# Reading a nanobody's interface with uS17, variant by variant

The target is bacterial uS17, a protein of the small ribosomal subunit. The site lies mostly on its beta strands, where hydrophobic and charged side chains sit close together, and the binder is a 118-residue nanobody.

Target sequence: MGKKELVGVVVSTYMKTAVVKVERITHHPLYLKQMKTFTKYYAHDENNQAKVGDVVKIRQTRPLSKLKRWRIVEILGGGE

Starting nanobody: EVQLVESGGGLVQPGGSLTLSCAASGSGVFSYYMAWYRQAPGKKRELVAGINVLGSADYMDSVKGRFTISRDNAKNSVYLQMNSLRAEDTAVYYCAARRVLALEYPYWGQGTLVTVSS

Structure prediction before any mutation:
């Protein structure tokens, strides 16, 4: 409906781009444990503010390139 | 450091409802994945529900449709609304927190007892 937002951790950066690892959590039907999967997203970082380890909110945007369909809208805190 | 304090536990009859609250304090707490665990006597602690920074929730199968987890980042609080309670929901309920992508939960509350009994 509106623009989709995700939260993840920056795992690498290059000029105006952050690679953001996003976890997805589900419960296994036969176990009482969480199941985690991960997807990497390429997010635009106009001012090169993101650093590896940062927790960031990314928002879906019009394609800026073939892979870059997201942008960083907020840095929520450092990793660790 | 993150500190978690649960409240809202008590005695309730089968079919009843309770709301658990978890007050969180410490730096950056709004950027944490938050969860409710429970432990019944003689059983292993089990994950009941979790909620990510954006409010997306995940539930164990046995509580889907009966329990709702929510968060209020302005109040640094997480809630567990428990409806249609059953005897098997009797447990000590714990609030837990971890950073995004962390393997384990380093922060836990002291727990709040929920007893479902006639």
């Amino acid at each position: 409906m509106g623009k989709k937002e995700l939260v993840g951790v920056v795992v690498s950066t290059y000029m105006k781009t952050a690679v953001v690892k996003v976890e997805r959590i589900t419960h296994h039907p036969l176990y009482l444990k969480q199941m985690k999967t991960f997807t990497k997203y390429y997010a635009h970082d106009e001012n090169n503010q993101a650093k590896v380890g940062d927790v960031v909110k990314i928002r879906q945007t019009r394609p800026l390139s073939k892979l870059k369909r997201w942008r960083i809208v907020e840095i929520l805190g450092g990793g660790e | 450091e993150v500190q978690l304090v649960e409240s809202g536990g008590g005695l309730v009859q089968p079919g009843g409802s309770l709301t658990l609250s978890c007050a969180a304090s410490g730096s950056g707490v709004f950027s944490y994945y938050m969860a409710w665990y429970r432990q019944a006597p003689g059983k292993k602690r089990e994950l009941v529900a979790g909620i990510n920074v954006l409010g997306s929730a995940d539930y164990m199968d046995s509580v889907k449709g009966r329990f709702t987890i929510s968060r209020d980042n302005a109040k640094n609080s997480v809630y567990l609304q428990m409806n249609s309670l059953r005897a098997e929901d009797t447990a000590v309920y714990y609030c837990a927190a971890r950073r995004v992508l962390a393997l384990e939960y380093p922060y836990w509350g002291q727990g709040t007892l929920v007893t479902v009994s006639s």

All structures and binding effects here are computed rather than measured. Each variant is compared with the baseline, the best design so far. Mutations are always in the nanobody, and numbering runs sequentially along each chain instead of following an antibody scheme.

## V100->L

How does V100->L change engagement with the target?

Prediction: It strengthens engagement. In CDR3, valine rests against target V9 and E23, whereas leucine lies along V7, G8 and V9. Its longer reach probably suits this nonpolar stretch. Elsewhere, binder S31 meets target V55, while binder R99 loses a hydrogen bond and L101 some packing. L100 joins the baseline.

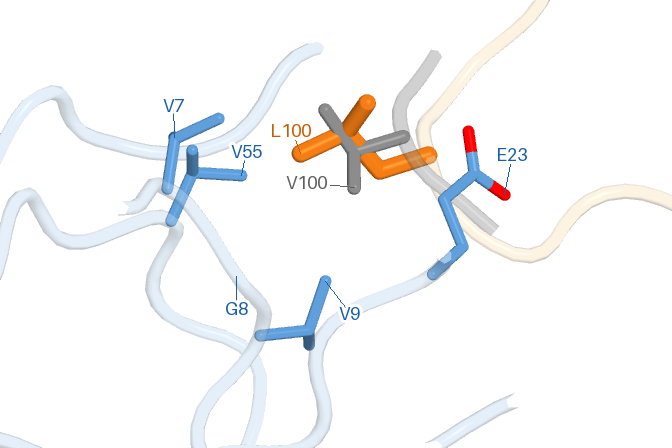
V100->L beside target V7, G8, V9 and E23, with the old side chain gray, the new one orange and target residues blue. Each close-up shows one of several predicted models, with close polar atoms joined by dashes; the text counts only contacts that most of the models share.

## F30->R and L103->D

Do F30->R and L103->D enhance affinity over the baseline?

Prediction: Yes, affinity is enhanced. CDR1 position 30 trades packing against target L76 for a salt bridge with E74. In CDR3, a leucine that only grazes target K36 becomes an aspartate that forms a salt bridge with it. Either charge pair could explain the gain, and both mutations carry forward.

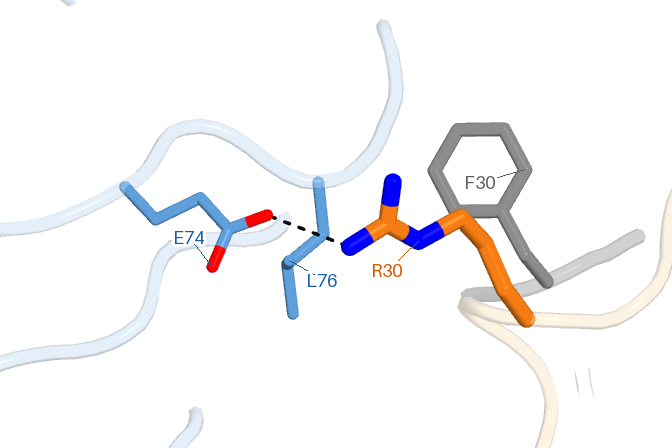
F30->R with target E74 and L76.

## Y59->F

Does Y59->F loosen the nanobody's hold?

Prediction: No, the hold is about the same. Either ring at this CDR2 position only brushes target H27, suggesting that the tyrosine hydroxyl adds little. The baseline keeps Y59.

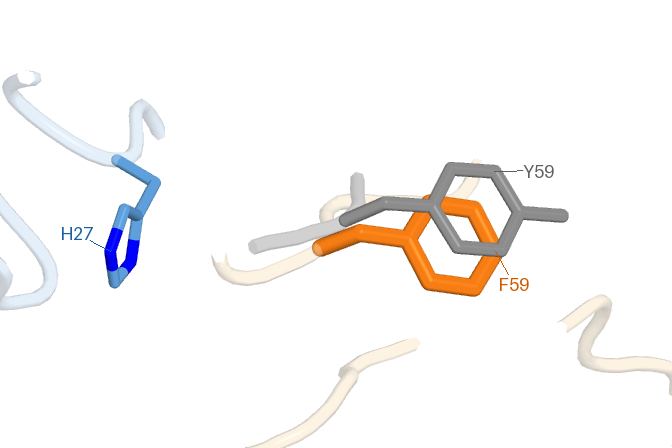
Y59->F with target H27.

## Y33->H and D58->N

What's the verdict on Y33->H with D58->N?

Prediction: Unfavorable, with much weaker binding. Binder Y33 in CDR1 and D58 in CDR2 both lean on target I25, and they hydrogen-bond to Q34 and H27, respectively. The variant cannot be placed reliably on the target. A smaller ring or a lost charge may disrupt this cluster, and neither mutation is kept.

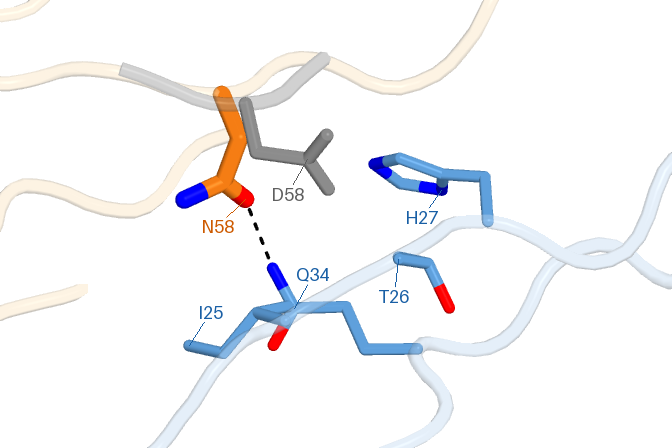
D58->N with target I25, H27 and Q34.

## R30->G and L101->S

Are R30->G and L101->S worth keeping?

Prediction: No, binding declines sharply. Glycine cannot make R30's salt bridge to target E74, and serine is a small, polar substitute for the CDR3 leucine nestled against target V9, K21 and F38. Either loss could matter, but there is no dependable bound structure to inspect.

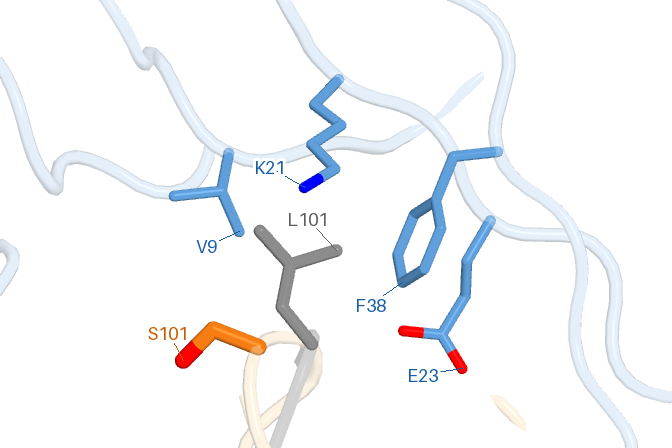
L101->S with target V9, K21, E23 and F38.

## R30->H and L101->F

Do R30->H and L101->F reduce binding?

Prediction: Yes, they reduce it. Histidine replaces the salt bridge to target E74 with a hydrogen bond to the L76 backbone. Phenylalanine keeps leucine's partners and adds packing against target V22 and E23. The lost charge pair or the ring's bulk may outweigh that extra contact, and the baseline stands.

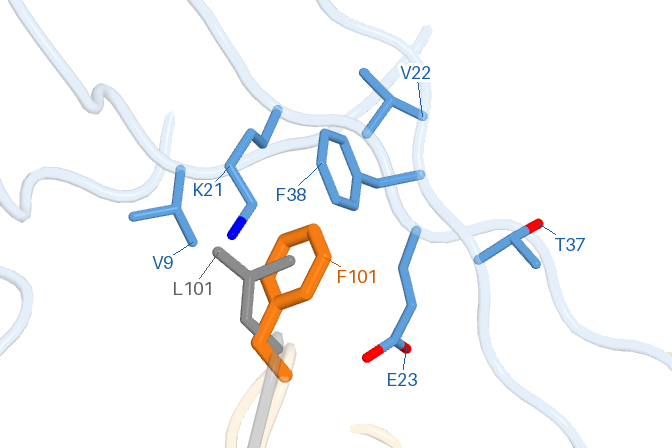
L101->F with target V9, K21, V22, E23 and F38.

## L101->M

How does L101->M affect engagement?

Prediction: It weakens engagement. Methionine touches the same target residues, V9, K21 and F38, and preserves the backbone hydrogen bond to E23, so the contacts don't explain the drop. Its more flexible chain may cost more to hold still. Leucine stays.

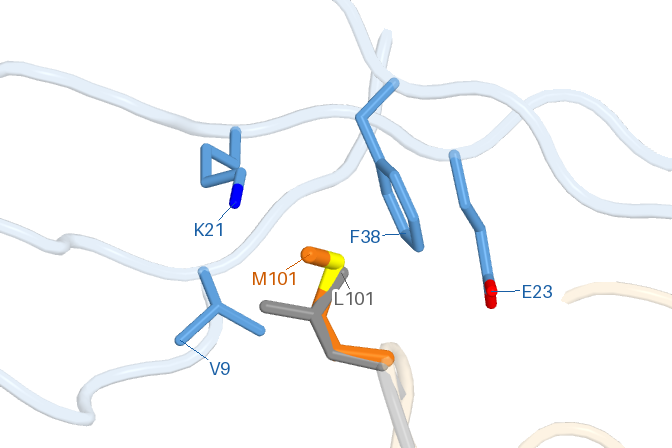
L101->M with target V9, K21, E23 and F38.

## L54->D and R99->T

Does the variant with L54->D and R99->T show higher affinity?

Prediction: No, affinity is greatly diminished. In the baseline, CDR2's L54 lies against target L6, V7 and K57, while CDR3's R99 only skims G78. The variant's placement is uncertain. Putting a charge on a largely hydrophobic patch seems the likelier problem, though the two effects can't be separated. Both mutations are dropped.

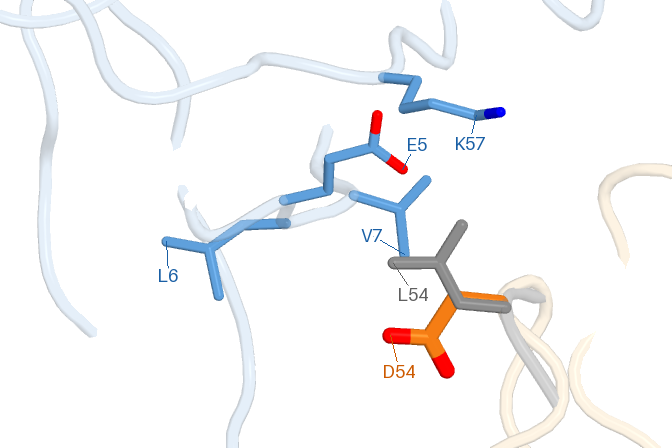
L54->D, laid onto the baseline's pose, with target E5, L6, V7 and K57.

## L101->W

Does L101->W reduce how well the nanobody holds on?

Prediction: Yes, the hold is far weaker. No convincing bound arrangement emerges. Tryptophan is probably too large for the space leucine fills among target V9, K21 and F38, so the baseline is unchanged.

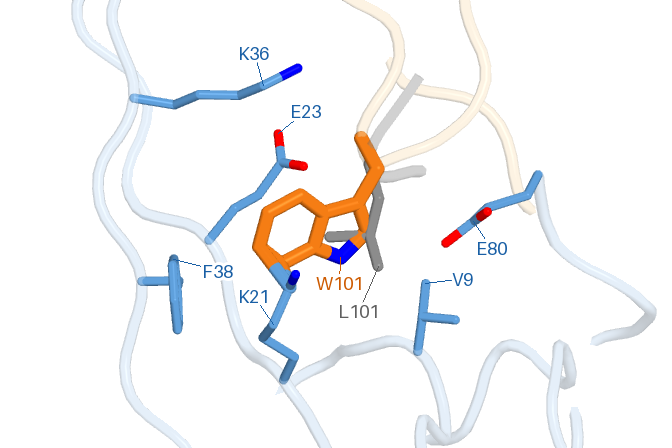
L101->W with target V9, K21, E23 and F38.

## Y33->L and L100->I

What's the verdict on Y33->L plus L100->I?

Prediction: Unfavorable, with weaker binding. Binder position 33 loses its hydrogen bond to target Q34 and most of its contact with I25. Isoleucine, which branches closer to the backbone than leucine, touches target E23 in place of V7. Binder D58 also loses its hydrogen bond to target H27. New contacts elsewhere apparently don't compensate, and the pair is set aside.

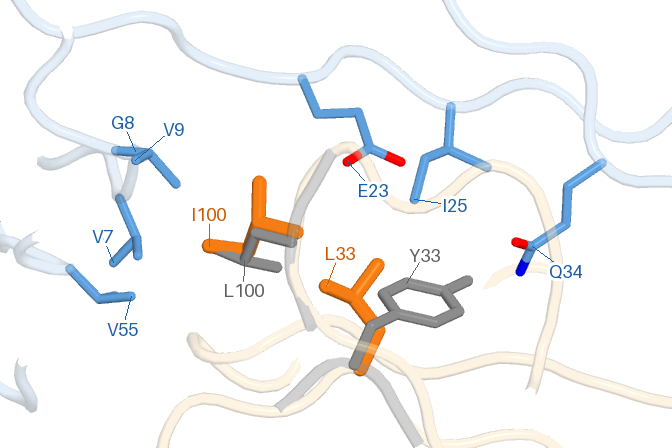
L100->I and Y33->L with target V7, G8, V9, E23, I25 and Q34.

## A102->T and D103->I

Would A102->T and D103->I be worth adopting?

Prediction: No, binding declines. CDR3 position 102 keeps its backbone hydrogen bond to target K36, but isoleucine at 103 hardly reaches that lysine. The missing salt bridge is a plausible cause, although threonine may contribute.

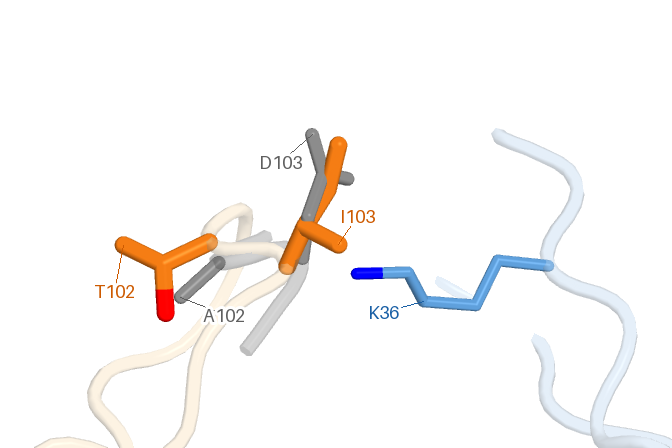
A102->T and D103->I with target K36.

## L101->G and A102->S

Does combining L101->G with A102->S reduce binding?

Prediction: Yes, binding falls. Serine preserves the backbone hydrogen bond to target K36, but glycine gives up leucine's packing and its backbone bond to E23. Neighboring binder L100 also loses contact with target G8 and V9, which suggests these CDR3 residues help seat one another. Neither mutation carries forward.

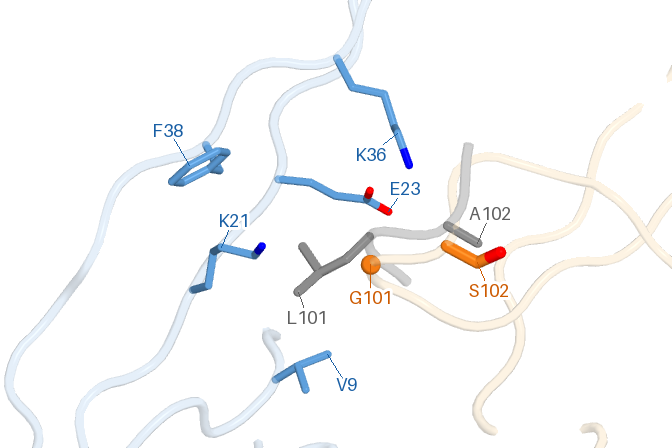
L101->G and A102->S with target V9, K21, E23, K36 and F38.

## L100->W

What does L100->W do to engagement?

Prediction: It weakens engagement severely. Leucine fits along target V7, G8 and V9, while the tryptophan variant has no trustworthy placement. The large, rigid ring may keep CDR3 from settling against the strand. L100 remains.

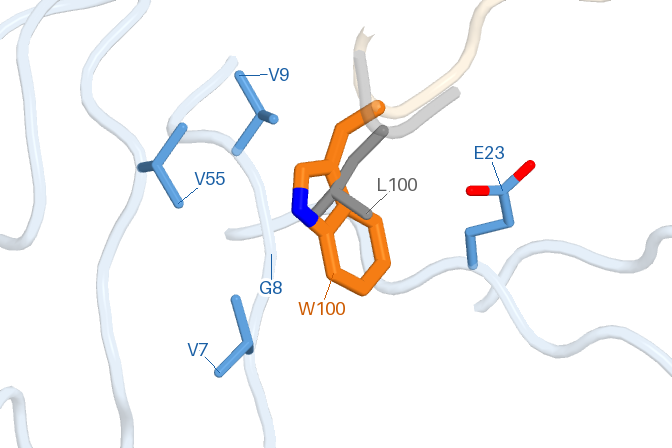
L100->W with target V7, G8 and V9.

## V53->P and Y59->L

Do V53->P and Y59->L raise affinity over the baseline?

Prediction: Yes, by a large margin. The contacts don't reveal why: in CDR2, position 53 still sits against target V7, and position 59 still just grazes H27. Proline may stiffen the loop in a useful shape, but neither mutation is tested alone. Both enter the baseline.

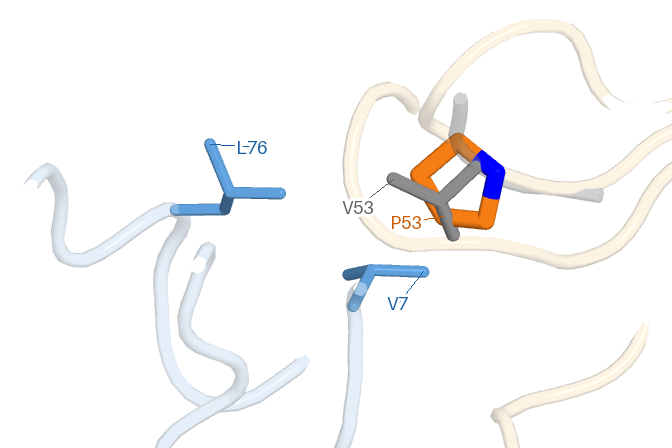
V53->P with target V7 and L76.

## S27->N

Does S27->N weaken the grip on the target?

Prediction: No, the grip is essentially unaffected. Serine and asparagine at this CDR1 position both make only glancing contact with target E80, probably too little for the swap to matter. S27 stays.

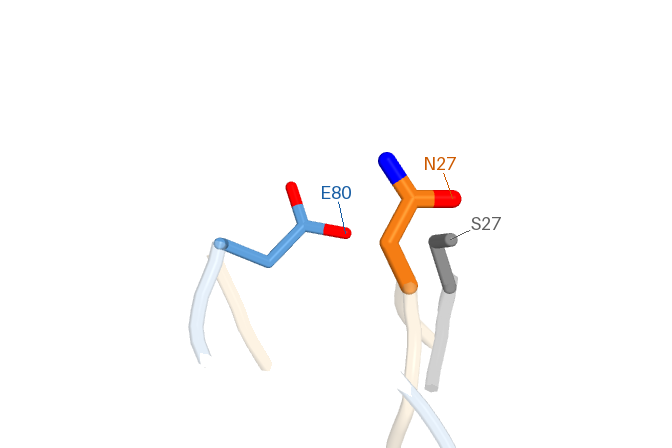
S27->N with target E80.

## R99->Q and L101->K

What's the verdict on R99->Q with L101->K?

Prediction: Unfavorable, with far weaker binding. In the current baseline, binder R99 rests on target G79 and hydrogen-bonds to its backbone. Glutamine does neither. Lysine at 101 touches target V9 and E80 but loses K21, F38 and the backbone bond to E23, perhaps because its charge is unwelcome beside K21. Binder D58 also loses its hydrogen bonds to target H27 and Q34. The baseline stands.

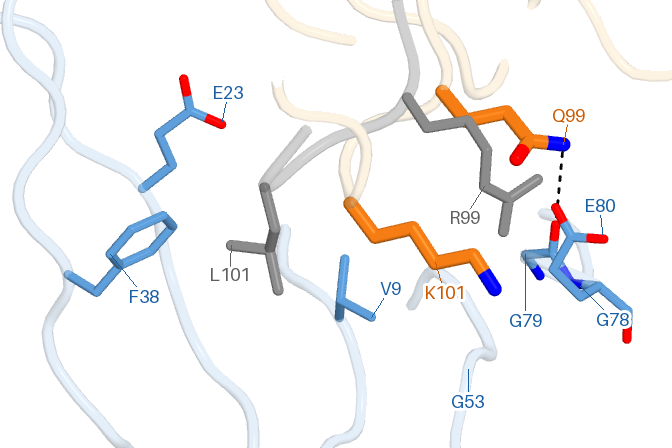
L101->K and R99->Q with target V9, E23, F38, G79 and E80.

## The resulting design

The best design combines F30->R, V53->P, Y59->L, V100->L and L103->D. It is predicted to bind far better than the start, with a confidently modelled interface.

Final sequence: EVQLVESGGGLVQPGGSLTLSCAASGSGVRSYYMAWYRQAPGKKRELVAGINPLGSADLMDSVKGRFTISRDNAKNSVYLQMNSLRAEDTAVYYCAARRLLADEYPYWGQGTLVTVSS

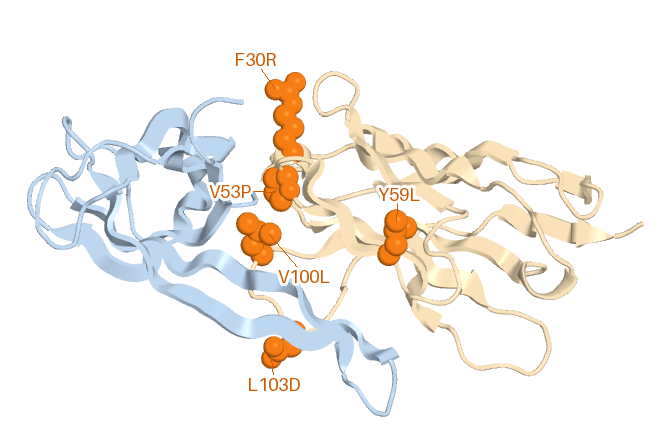
The final complex, with the target pale blue, the nanobody pale orange and side chains that differ from the start as orange spheres.

## What uS17 wants from a binder

The predictions favor medium-sized hydrophobic side chains in CDR3, with L100 along target V7 to V9 and L101 against V9, K21 and F38. Backbone hydrogen bonds from binder positions 101 and 102 secure this segment, flanked by salt bridges from R98 to target E23 and from D103 to target K36.

Outside CDR3, they favor hydrophobic L54 near target L6 and V7, along with Y33 and D58 for packing and hydrogen bonds around target I25, H27 and Q34. Binder P53 and L59 are supported as a pair. R30 is less certain, since it never changes alone and its salt bridge is absent from the final model.

The clearest things to avoid are tryptophan at binder position 100 or 101 and methionine at 101. Paired mutations also caution against a tiny, polar or charged residue at 101, a negative charge at 54, and losing the acid at 103. In these predictions, side-chain fit and well-placed charges appear to matter more than added bulk.